Scientist: What is the target, and how does the starting design sit on it?

Colleague: The target is L17, a protein of the large ribosomal subunit, here from Alphaproteobacteria. The binder is an antibody Fv, with each chain numbered sequentially from its first residue. Structures and outcomes alike are computational predictions; nothing here has been measured in an assay.

Scientist: These are the sequences.
Target: MKHGLKQRKLNRTSSHRLALLKNLSISLIKHETITTTTEKAKELRPFIEKLVTKAKSDNLSNRKYILSKLFNNKEACQKLFF
Starting binder: VH: QVQLVQSGAEVKKPGSSVKVSCKASGGSVSNSIISWVRQAPGQGLEWMGWIFLSFDDINYAQKFQGRVIITADESSNTAYMELNSLKSEDTAVYYCAKTYNITLSIRGKVTAERMDIWGQGTMVTVSS VL: DIVLTQTPLSLPVSLGDQASISCRSSQSLLDDYGDTYLHWYLQKPGQSPKLLIYKVSNRASGVPDRFSGSGSGTDFTLKISRVEAEDLGVYFCSQTVDGSTYTFGAGTKLELK

Folding the sequences together gives this model.
Amino acid sequence: MKHGLKQRKLNRTSSHRLALLKNLSISLIKHETITTTTEKAKELRPFIEKLVTKAKSDNLSNRKYILSKLFNNKEACQKLFF
Amino acid sequence: QVQLVQSGAEVKKPGSSVKVSCKASGGSVSNSIISWVRQAPGQGLEWMGWIFLSFDDINYAQKFQGRVIITADESSNTAYMELNSLKSEDTAVYYCAKTYNITLSIRGKVTAERMDIWGQGTMVTVSS
Amino acid sequence: DIVLTQTPLSLPVSLGDQASISCRSSQSLLDDYGDTYLHWYLQKPGQSPKLLIYKVSNRASGVPDRFSGSGSGTDFTLKISRVEAEDLGVYFCSQTVDGSTYTFGAGTKLELK
């Protein structure tokens, strides 16, 4: 864990899961609903709720945060503030 | 493959309570919607309520509001339905059912879409 | 409360017949996002109900293609193109459009003449 070059970090499985969460979030923002498994919904809800909370205040810091969490998807970020 | 196994048949007196259990083999009861449906002899299906423990979300049918308590225990992977103040018209087979998929809105609202897997049913007879 | 009215309540058939079962809702089952929350279940004699069709027309896993669902808004139909002995039982429509309640139709008993 403390190794700067540790290649088998927890992030590999977490990175795939994070990518899934980001894509599910973009879809949810775009369509305003999403149908998914209950397991994915349990992970998705806190992720999207944090973005929605950030979107309540439209400023540069919050826009950067949301973009970074959404693969820099400008359309999804803009819709979330709107 | 997930199965839902319910507790055995019960005979109850009017005015008493019954608590039916629904144990999931495989899958997590806390990460699913568990619904309760009853069927009086020779009658159709009547929804009683559902629980989604992971979301702290419980919904009851208006008819049963105040008489039904639906709970779930993650450690035993078991959901429960308790029906109080029993009457003869509560004589029915009680089913639990599990939903795999839900619809989540951007506002955080959960919609339970369908009941994918059903338990074997528990007969509850209310007689004097 | 949303009321689902099924017709007929009893449907006698011969094996090989086409069967058609109607479900009418007291209000639209279409949500604001274009989804329609109308489902069908089959309860065979002595068994628990089983999911047959979800969201109007989607067959559940393992359901033969002789079963089809259609409809929109308030009027829905389940069709069986060629009835087989394993199809006998009671068919229930159900709805979940508001996300917090389920209701069921009274059922249609598919039975041999």

Colleague: The heavy chain does most of the work. Its CDR-H3 runs along the target strand from Thr33 to Thr37, with backbone hydrogen bonds at target Glu32, Ile34, Thr36 and Thr38. Heavy Ile106 sits among target Leu28, Ile29, Ile48 and Val52, while heavy Leu104 rests on Leu44 and Arg45. From CDR-H2, heavy Phe55 covers Ala41, Lys42 and Arg45. The light chain contributes mainly Tyr33, at target Glu32 and Thr33.

Scientist: The first round pairs heavy p.Phe52Asp/p.Thr103Glu, in CDR-H2 and CDR-H3. What is the impact on binding strength?

Colleague: Predicted binding strength decreases greatly, so the parent sequence stays as it is. Phe52 lies on target Thr38; Thr103 lies on Thr33 and hydrogen-bonds to Thr35. With both replacements the model finds no reliable pose, so the new contacts can't be read. Swapping an aromatic and a small polar side chain for two acids possibly costs too much, but the pair can't be split.

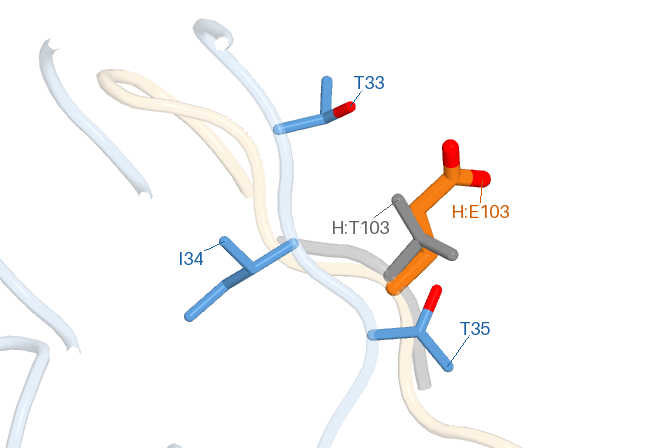
Heavy p.Thr103Glu, with the old side chain in gray, the new one in orange and target Thr33, Ile34 and Thr35 in blue. These views use one predicted model apiece and draw its polar contacts as dashes; some don't hold up in repeat predictions, and the text doesn't count them.

Scientist: Next, heavy p.Thr103Ile with light p.Asp35Asn, the latter in CDR-L1. Is binding better, or not?

Colleague: Better, by prediction, and both replacements join the parent sequence. The contacts at these positions don't explain it: Ile103 loses the hydrogen bond to target Thr35 and only grazes the strand, and light residue 35 has no steady contact before or after. The gains lie elsewhere, with heavy Leu104 reaching target Leu28, heavy Gly108 hydrogen-bonding to Arg45 through its backbone, and light Tyr33 reaching His31. Neither replacement can claim the credit.

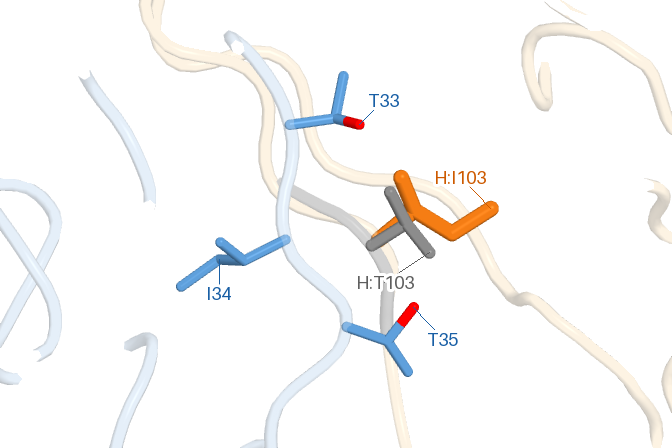
Heavy p.Thr103Ile beside target Thr33, Ile34 and Thr35.

Scientist: Assume heavy p.Phe55Leu is introduced alone, in CDR-H2. Is binding predicted to drop?

Colleague: No, it's predicted to rise, and Leu55 is carried forward. Phe55 packs against target Ala41, Lys42 and Arg45. Leu55 keeps only Arg45, but adds a hydrogen bond to it from its own backbone, and heavy Leu104 settles on Arg45 again. The smaller side chain may let the loop sit closer.

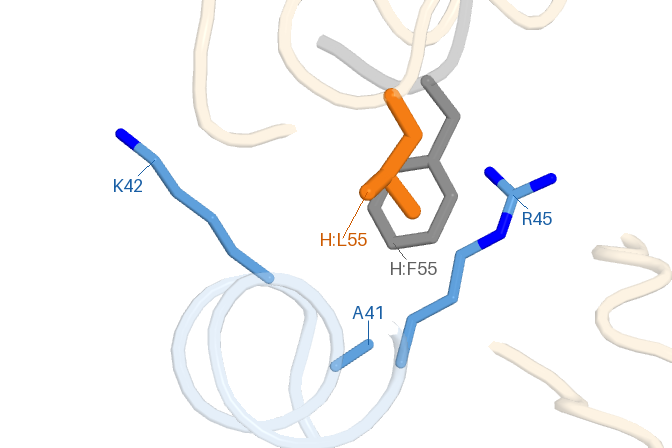
Heavy p.Phe55Leu beside target Ala41, Lys42 and Arg45.

Scientist: Now heavy p.Asn31Tyr/p.Tyr100Ile, in CDR-H1 and CDR-H3. Is the effect on affinity positive, negative or null?

Colleague: Negative, by prediction; the parent sequence is kept. Tyr31 holds the backbone hydrogen bond to target Thr38 and packs on Glu39 and Lys42, but loses Asn31's side-chain hydrogen bond to Lys42. Ile100 loses the backbone pairing with Thr38 that Tyr100 makes. Fewer hydrogen bonds at this edge could explain the drop, though the two changes aren't separated.

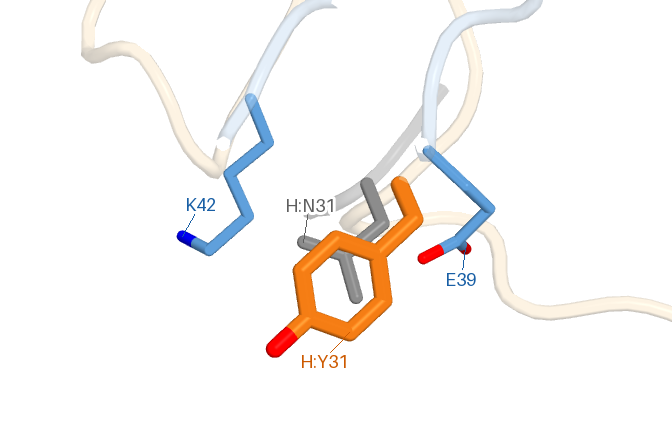
Heavy p.Asn31Tyr beside target Glu39 and Lys42.

Scientist: How do heavy p.Ser32His/p.Leu104Asn, in CDR-H1 and CDR-H3, affect the favourability of binding?

Colleague: It goes down sharply in the prediction, and neither is kept. Ser32 only brushes target Thr38, whereas Leu104 packs on Leu28, Leu44 and Arg45 and pairs with Ile34 through the backbone. The model gives no dependable pose for the variant. A polar Asn probably suits that greasy spot poorly, but His32 may contribute too.

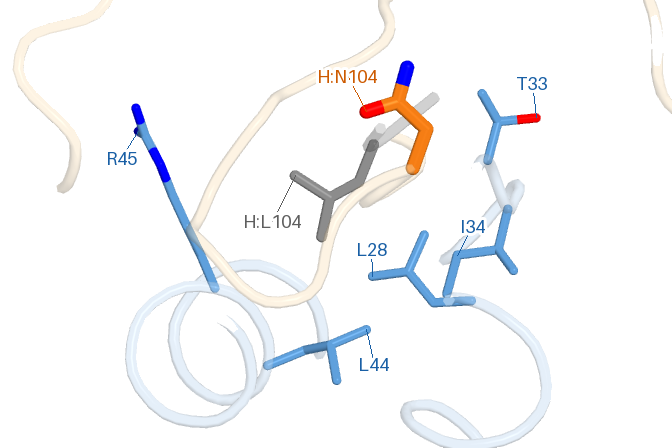
Heavy p.Leu104Asn, laid onto the earlier design's pose, with target Leu28, Thr33, Ile34, Leu44 and Arg45.

Scientist: Then heavy p.Ser105Gly/p.Ile106Trp, neighbours in CDR-H3. Is an increase in affinity expected?

Colleague: No; a large decrease is expected, and the parent sequence stands. Residue 105 makes only light contact either way. Ile106 touches target Leu28, Ile29, Glu32, Ile48 and Val52; Trp106 keeps Leu28 and Glu32, picks up Leu80 and loses the rest. The whole pose shifts, and heavy Tyr100 loses its backbone pairing with Thr38. Trp is probably too big for this pocket, though Gly105 came with it.

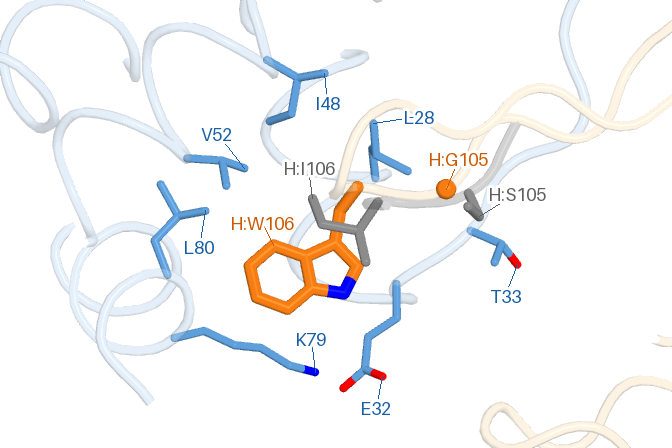
Heavy p.Ile106Trp and p.Ser105Gly beside target Leu28, Glu32, Thr33, Ile48, Val52, Lys79 and Leu80.

Scientist: Same pocket, different chemistry: heavy p.Ile106Arg with light p.Thr96Asp in CDR-L3. What is the impact on binding strength?

Colleague: Predicted binding strength is essentially unaffected, so the parent sequence remains. Arg106 gives up target Ile48 and Val52 but forms a salt bridge with Glu32 and a hydrogen bond to the backbone of Ile29. The pose shifts, and heavy Asn31 loses its hydrogen bonds to Thr38 and Lys42. The new charge pairing may offset the lost contacts. Light residue 96 has no steady contact in either version.

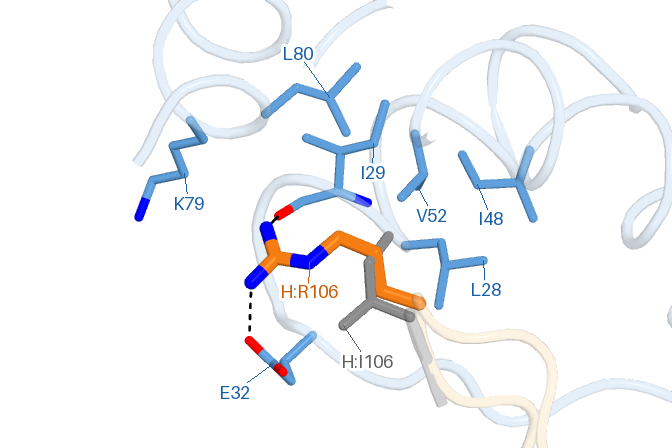
Heavy p.Ile106Arg beside target Leu28, Ile29, Glu32, Ile48, Val52, Lys79 and Leu80.

Scientist: Is binding better with heavy p.Asp57Thr, in CDR-H2, and light p.Tyr33Phe, or not?

Colleague: Not better; it's predicted to be worse, and the parent sequence is unchanged. Asp57 forms a salt bridge with target Arg45, which Thr57 can only brush. Phe33 keeps Tyr33's packing on His31, Glu32 and Thr33, but loses the hydrogen bonds to Glu32 and to the backbone of His31. Lost polar contacts are the likely cause, in unknown shares.

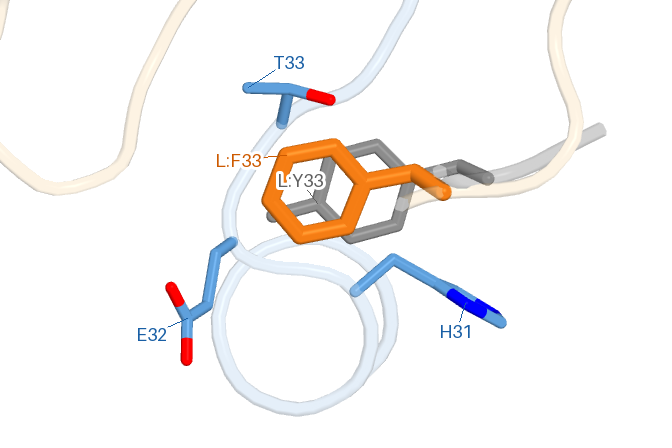
Light p.Tyr33Phe beside target His31, Glu32 and Thr33.

Scientist: Assume heavy p.Val110Ile, in CDR-H3, is introduced. Is binding predicted to drop?

Colleague: No, it's predicted to stay about level, and Val110 is retained. Ile110 packs on target Arg45, where Val110 only grazes it, and heavy Asn31 packs on Lys42. Against that, heavy Leu55 loses its backbone hydrogen bond to Arg45 and heavy Ile106 loses Val52. The extra bulk seems to gain about as much as it gives up.

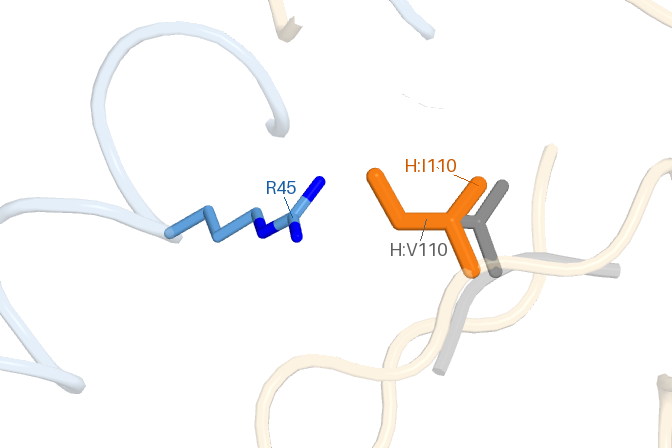
Heavy p.Val110Ile beside target Arg45.

Scientist: Heavy p.Tyr100Asp/p.Ile102Val, both in CDR-H3: positive, negative or null?

Colleague: Positive, by prediction, and both enter the parent sequence. Asp100 keeps the backbone pairing with target Thr38. Val102 keeps its own with Thr36, trading contact with Ala41 for Thr38. Elsewhere, two contacts with Arg45 disappear, so the contacts don't explain the gain. Asp's negative charge may suit a target rich in Lys and Arg, but Val102 could matter as much.

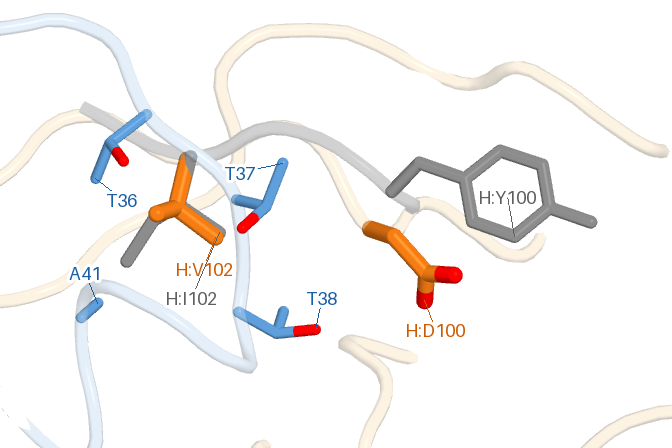
Heavy p.Ile102Val and p.Tyr100Asp beside target Thr36, Thr37, Thr38 and Ala41.

Scientist: How is favourability affected by heavy p.Ile103Thr/p.Ala112Pro, which puts the starting residue back at 103?

Colleague: It goes up in the prediction, and both are carried forward. Thr103 hydrogen-bonds to target Thr35 again, where Ile103 only grazed Thr33 and Ile34. Heavy Asn31 now packs on Glu39 and Lys42, and heavy Leu104 on Arg45, though Val102 loses its packing. A polar side chain plausibly suits this threonine-rich strand. Still, Ile103 arrived in a winning pair, and Pro112, which has no steady contact, may be helping.

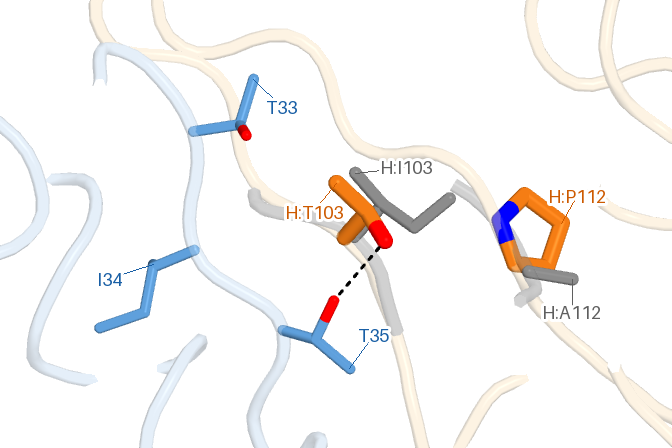
Heavy p.Ile103Thr and p.Ala112Pro beside target Thr33, Ile34 and Thr35.

Scientist: Light p.Tyr33Glu on its own. Is an increase in affinity expected?

Colleague: No; no real change is expected, and Tyr33 stays. In the current parent sequence, Tyr33 packs on target Glu32 and Thr33. Glu33 keeps Thr33, adding a hydrogen bond to it, but leaves Glu32, perhaps because like charges repel. Heavy Glu113 also loses its hydrogen bond to Thr35.

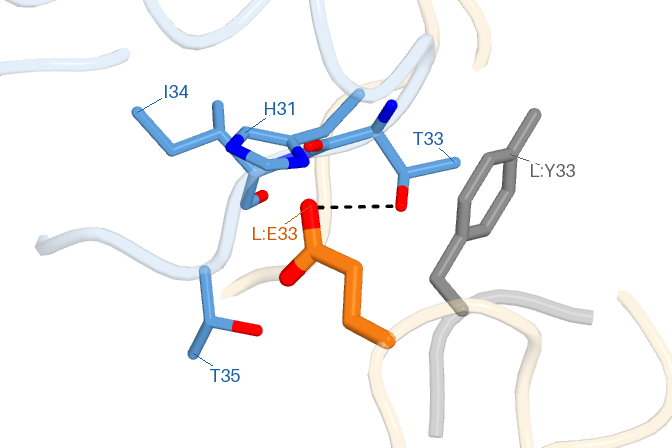
Light p.Tyr33Glu, with the old binder laid onto the new pose, beside target His31, Thr33, Ile34 and Thr35.

Scientist: Heavy p.Thr99Glu/p.Leu104Lys, both in CDR-H3. What is the impact on binding strength?

Colleague: Predicted binding strength decreases greatly, and the parent sequence holds. Thr99 barely meets target Thr38, while Leu104 packs on Leu28, Leu44 and Arg45. No trustworthy pose emerges for the variant. Lys104 would put a positive charge near Arg45 and among leucines, a likely problem, but Glu99 isn't ruled out.

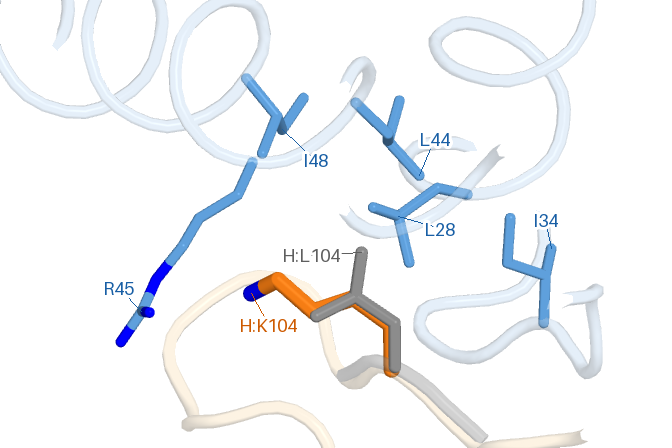
Heavy p.Leu104Lys beside target Leu28, Ile34, Leu44, Arg45 and Ile48.

Scientist: Is binding better after heavy p.Leu55His/p.Asp100Pro, in CDR-H2 and CDR-H3, or not?

Colleague: Not; it's predicted to be far worse, and both are dropped. His55 still packs on target Lys42 and Arg45 but loses the backbone hydrogen bond to Arg45. Pro100 keeps the backbone pairing with Thr38. Some contacts even appear elsewhere, so the contacts don't account for so large a fall. Losing Asp100's negative charge may be part of it.

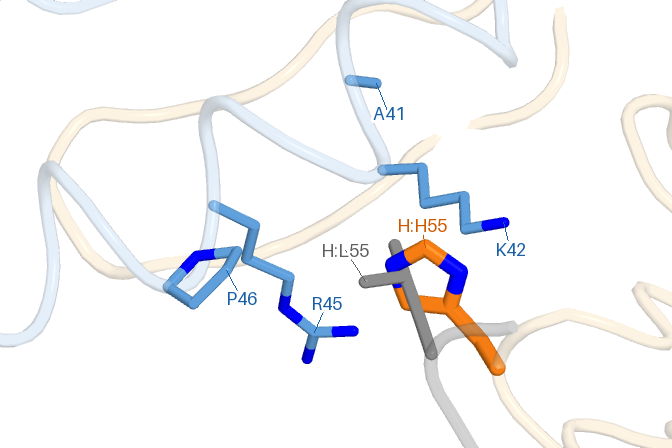
Heavy p.Leu55His beside target Ala41, Lys42, Arg45 and Pro46.

Scientist: Assume heavy p.Thr103Ile/p.Leu104Lys. Is binding predicted to drop?

Colleague: Yes, predicted to drop, so the parent sequence stays. Lys104 keeps the backbone pairing with target Ile34 but loses all of Leu104's packing on Leu28, Leu44 and Arg45. Ile103 loses the hydrogen bond to Thr35, and so does heavy Glu113. Lost nonpolar contact at 104 is a likely reason, though Ile103 may share the blame.

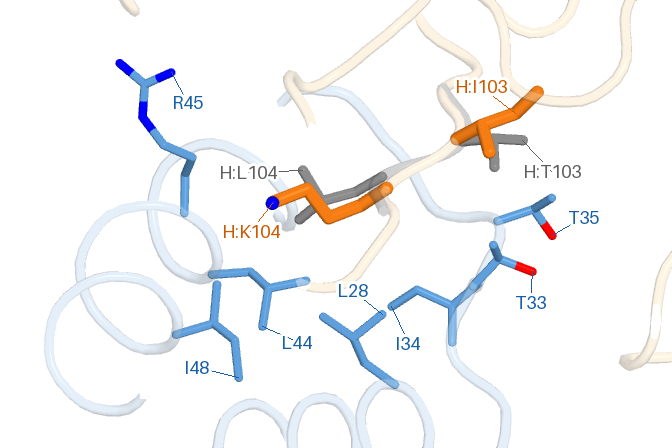
Heavy p.Leu104Lys and p.Thr103Ile beside target Leu28, Thr33, Ile34, Thr35, Leu44, Arg45 and Ile48.

Scientist: Heavy p.Leu55Glu/p.Asn101Arg, in CDR-H2 and CDR-H3: positive, negative or null?

Colleague: Negative, by prediction, and neither is kept. Glu55 gains a salt bridge with target Arg45 and still packs on Lys42, but loses the backbone hydrogen bond to Arg45. Arg101 packs on Thr36, which Asn101 only brushes. The salt bridge evidently doesn't rescue the pair; another positive charge facing a basic target may hurt.

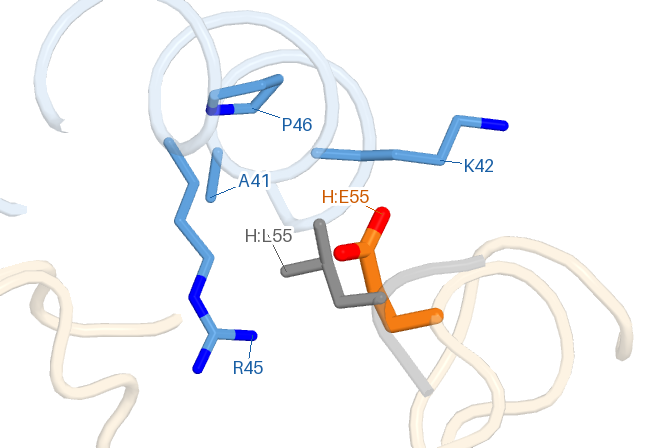
Heavy p.Leu55Glu beside target Ala41, Lys42, Arg45 and Pro46.

Scientist: How does heavy p.Asn31Pro, alone in CDR-H1, affect favourability?

Colleague: It is predicted to be about unaffected, and Asn31 remains. Pro31 keeps the backbone hydrogen bond to target Thr38 and the packing on Glu39 and Lys42. Only the side-chain hydrogen bond to Lys42 goes, which suggests that bond adds little.

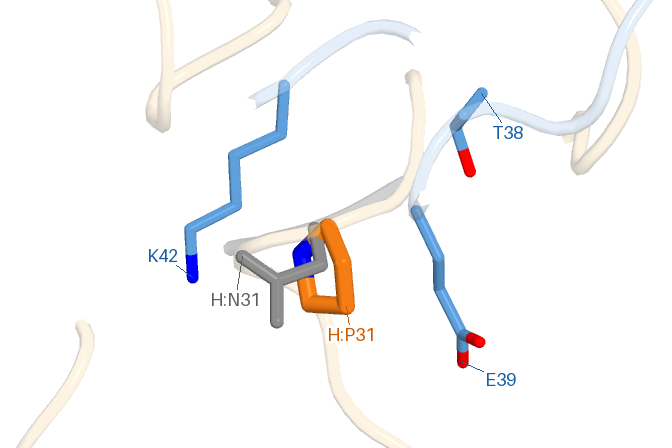
Heavy p.Asn31Pro beside target Thr38, Glu39 and Lys42.

Scientist: Which design comes out on top, then?

Colleague: The one reached with heavy p.Ile103Thr/p.Ala112Pro. Relative to the start it carries heavy p.Phe55Leu/p.Tyr100Asp/p.Ile102Val/p.Ala112Pro and light p.Asp35Asn, with Thr103 back in place. It is predicted to bind far better than the starting design, through a confidently modelled interface.
Final binder: VH: QVQLVQSGAEVKKPGSSVKVSCKASGGSVSNSIISWVRQAPGQGLEWMGWIFLSLDDINYAQKFQGRVIITADESSNTAYMELNSLKSEDTAVYYCAKTDNVTLSIRGKVTPERMDIWGQGTMVTVSS VL: DIVLTQTPLSLPVSLGDQASISCRSSQSLLDDYGNTYLHWYLQKPGQSPKLLIYKVSNRASGVPDRFSGSGSGTDFTLKISRVEAEDLGVYFCSQTVDGSTYTFGAGTKLELK

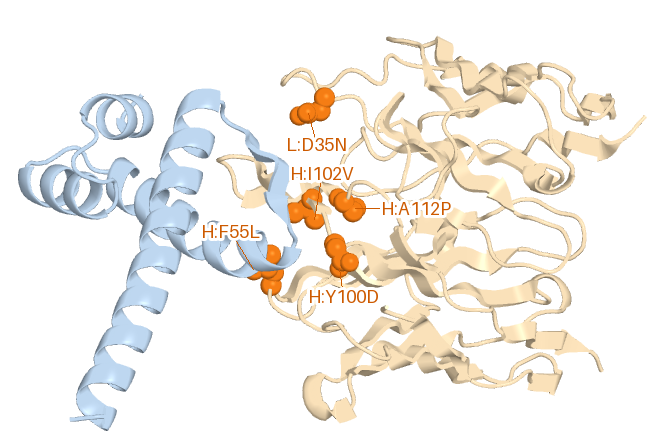
The whole final complex, with the target in pale blue, the binder in pale orange and the side chains that differ from the start as orange spheres.

Scientist: So what does this target want from a binder?

Colleague: The predictions favor a CDR-H3 that pairs with the target strand through its backbone and places nonpolar side chains at its ends. Heavy 104 should be Leu, against target Leu28, Leu44 and Arg45; Asn and Lys there appear only in losing pairs. Heavy 106 suits a mid-sized nonpolar residue such as Ile. Arg, which can pair with target Glu32, held level alongside a light-chain change, while bulky Trp came with a large loss.

At heavy 55, Leu beats Phe in a clean comparison, and His and Glu came with losses in pairs. Near target Arg45, keep heavy Asp57 for its salt bridge, though its removal was tested only together with light p.Tyr33Phe. Asp at heavy 100 looks favorable, with the credit shared with Val102.

Heavy 103 is less settled: Thr offers a hydrogen bond to target Thr35, Ile appears in both a gain and a loss, and Glu only in a large loss. Heavy 31 tolerates Asn or Pro, and light 33 tolerates Tyr or Glu. Above all, avoid putting polar or charged side chains where heavy Leu104 sits, or oversized ones in the Ile106 pocket.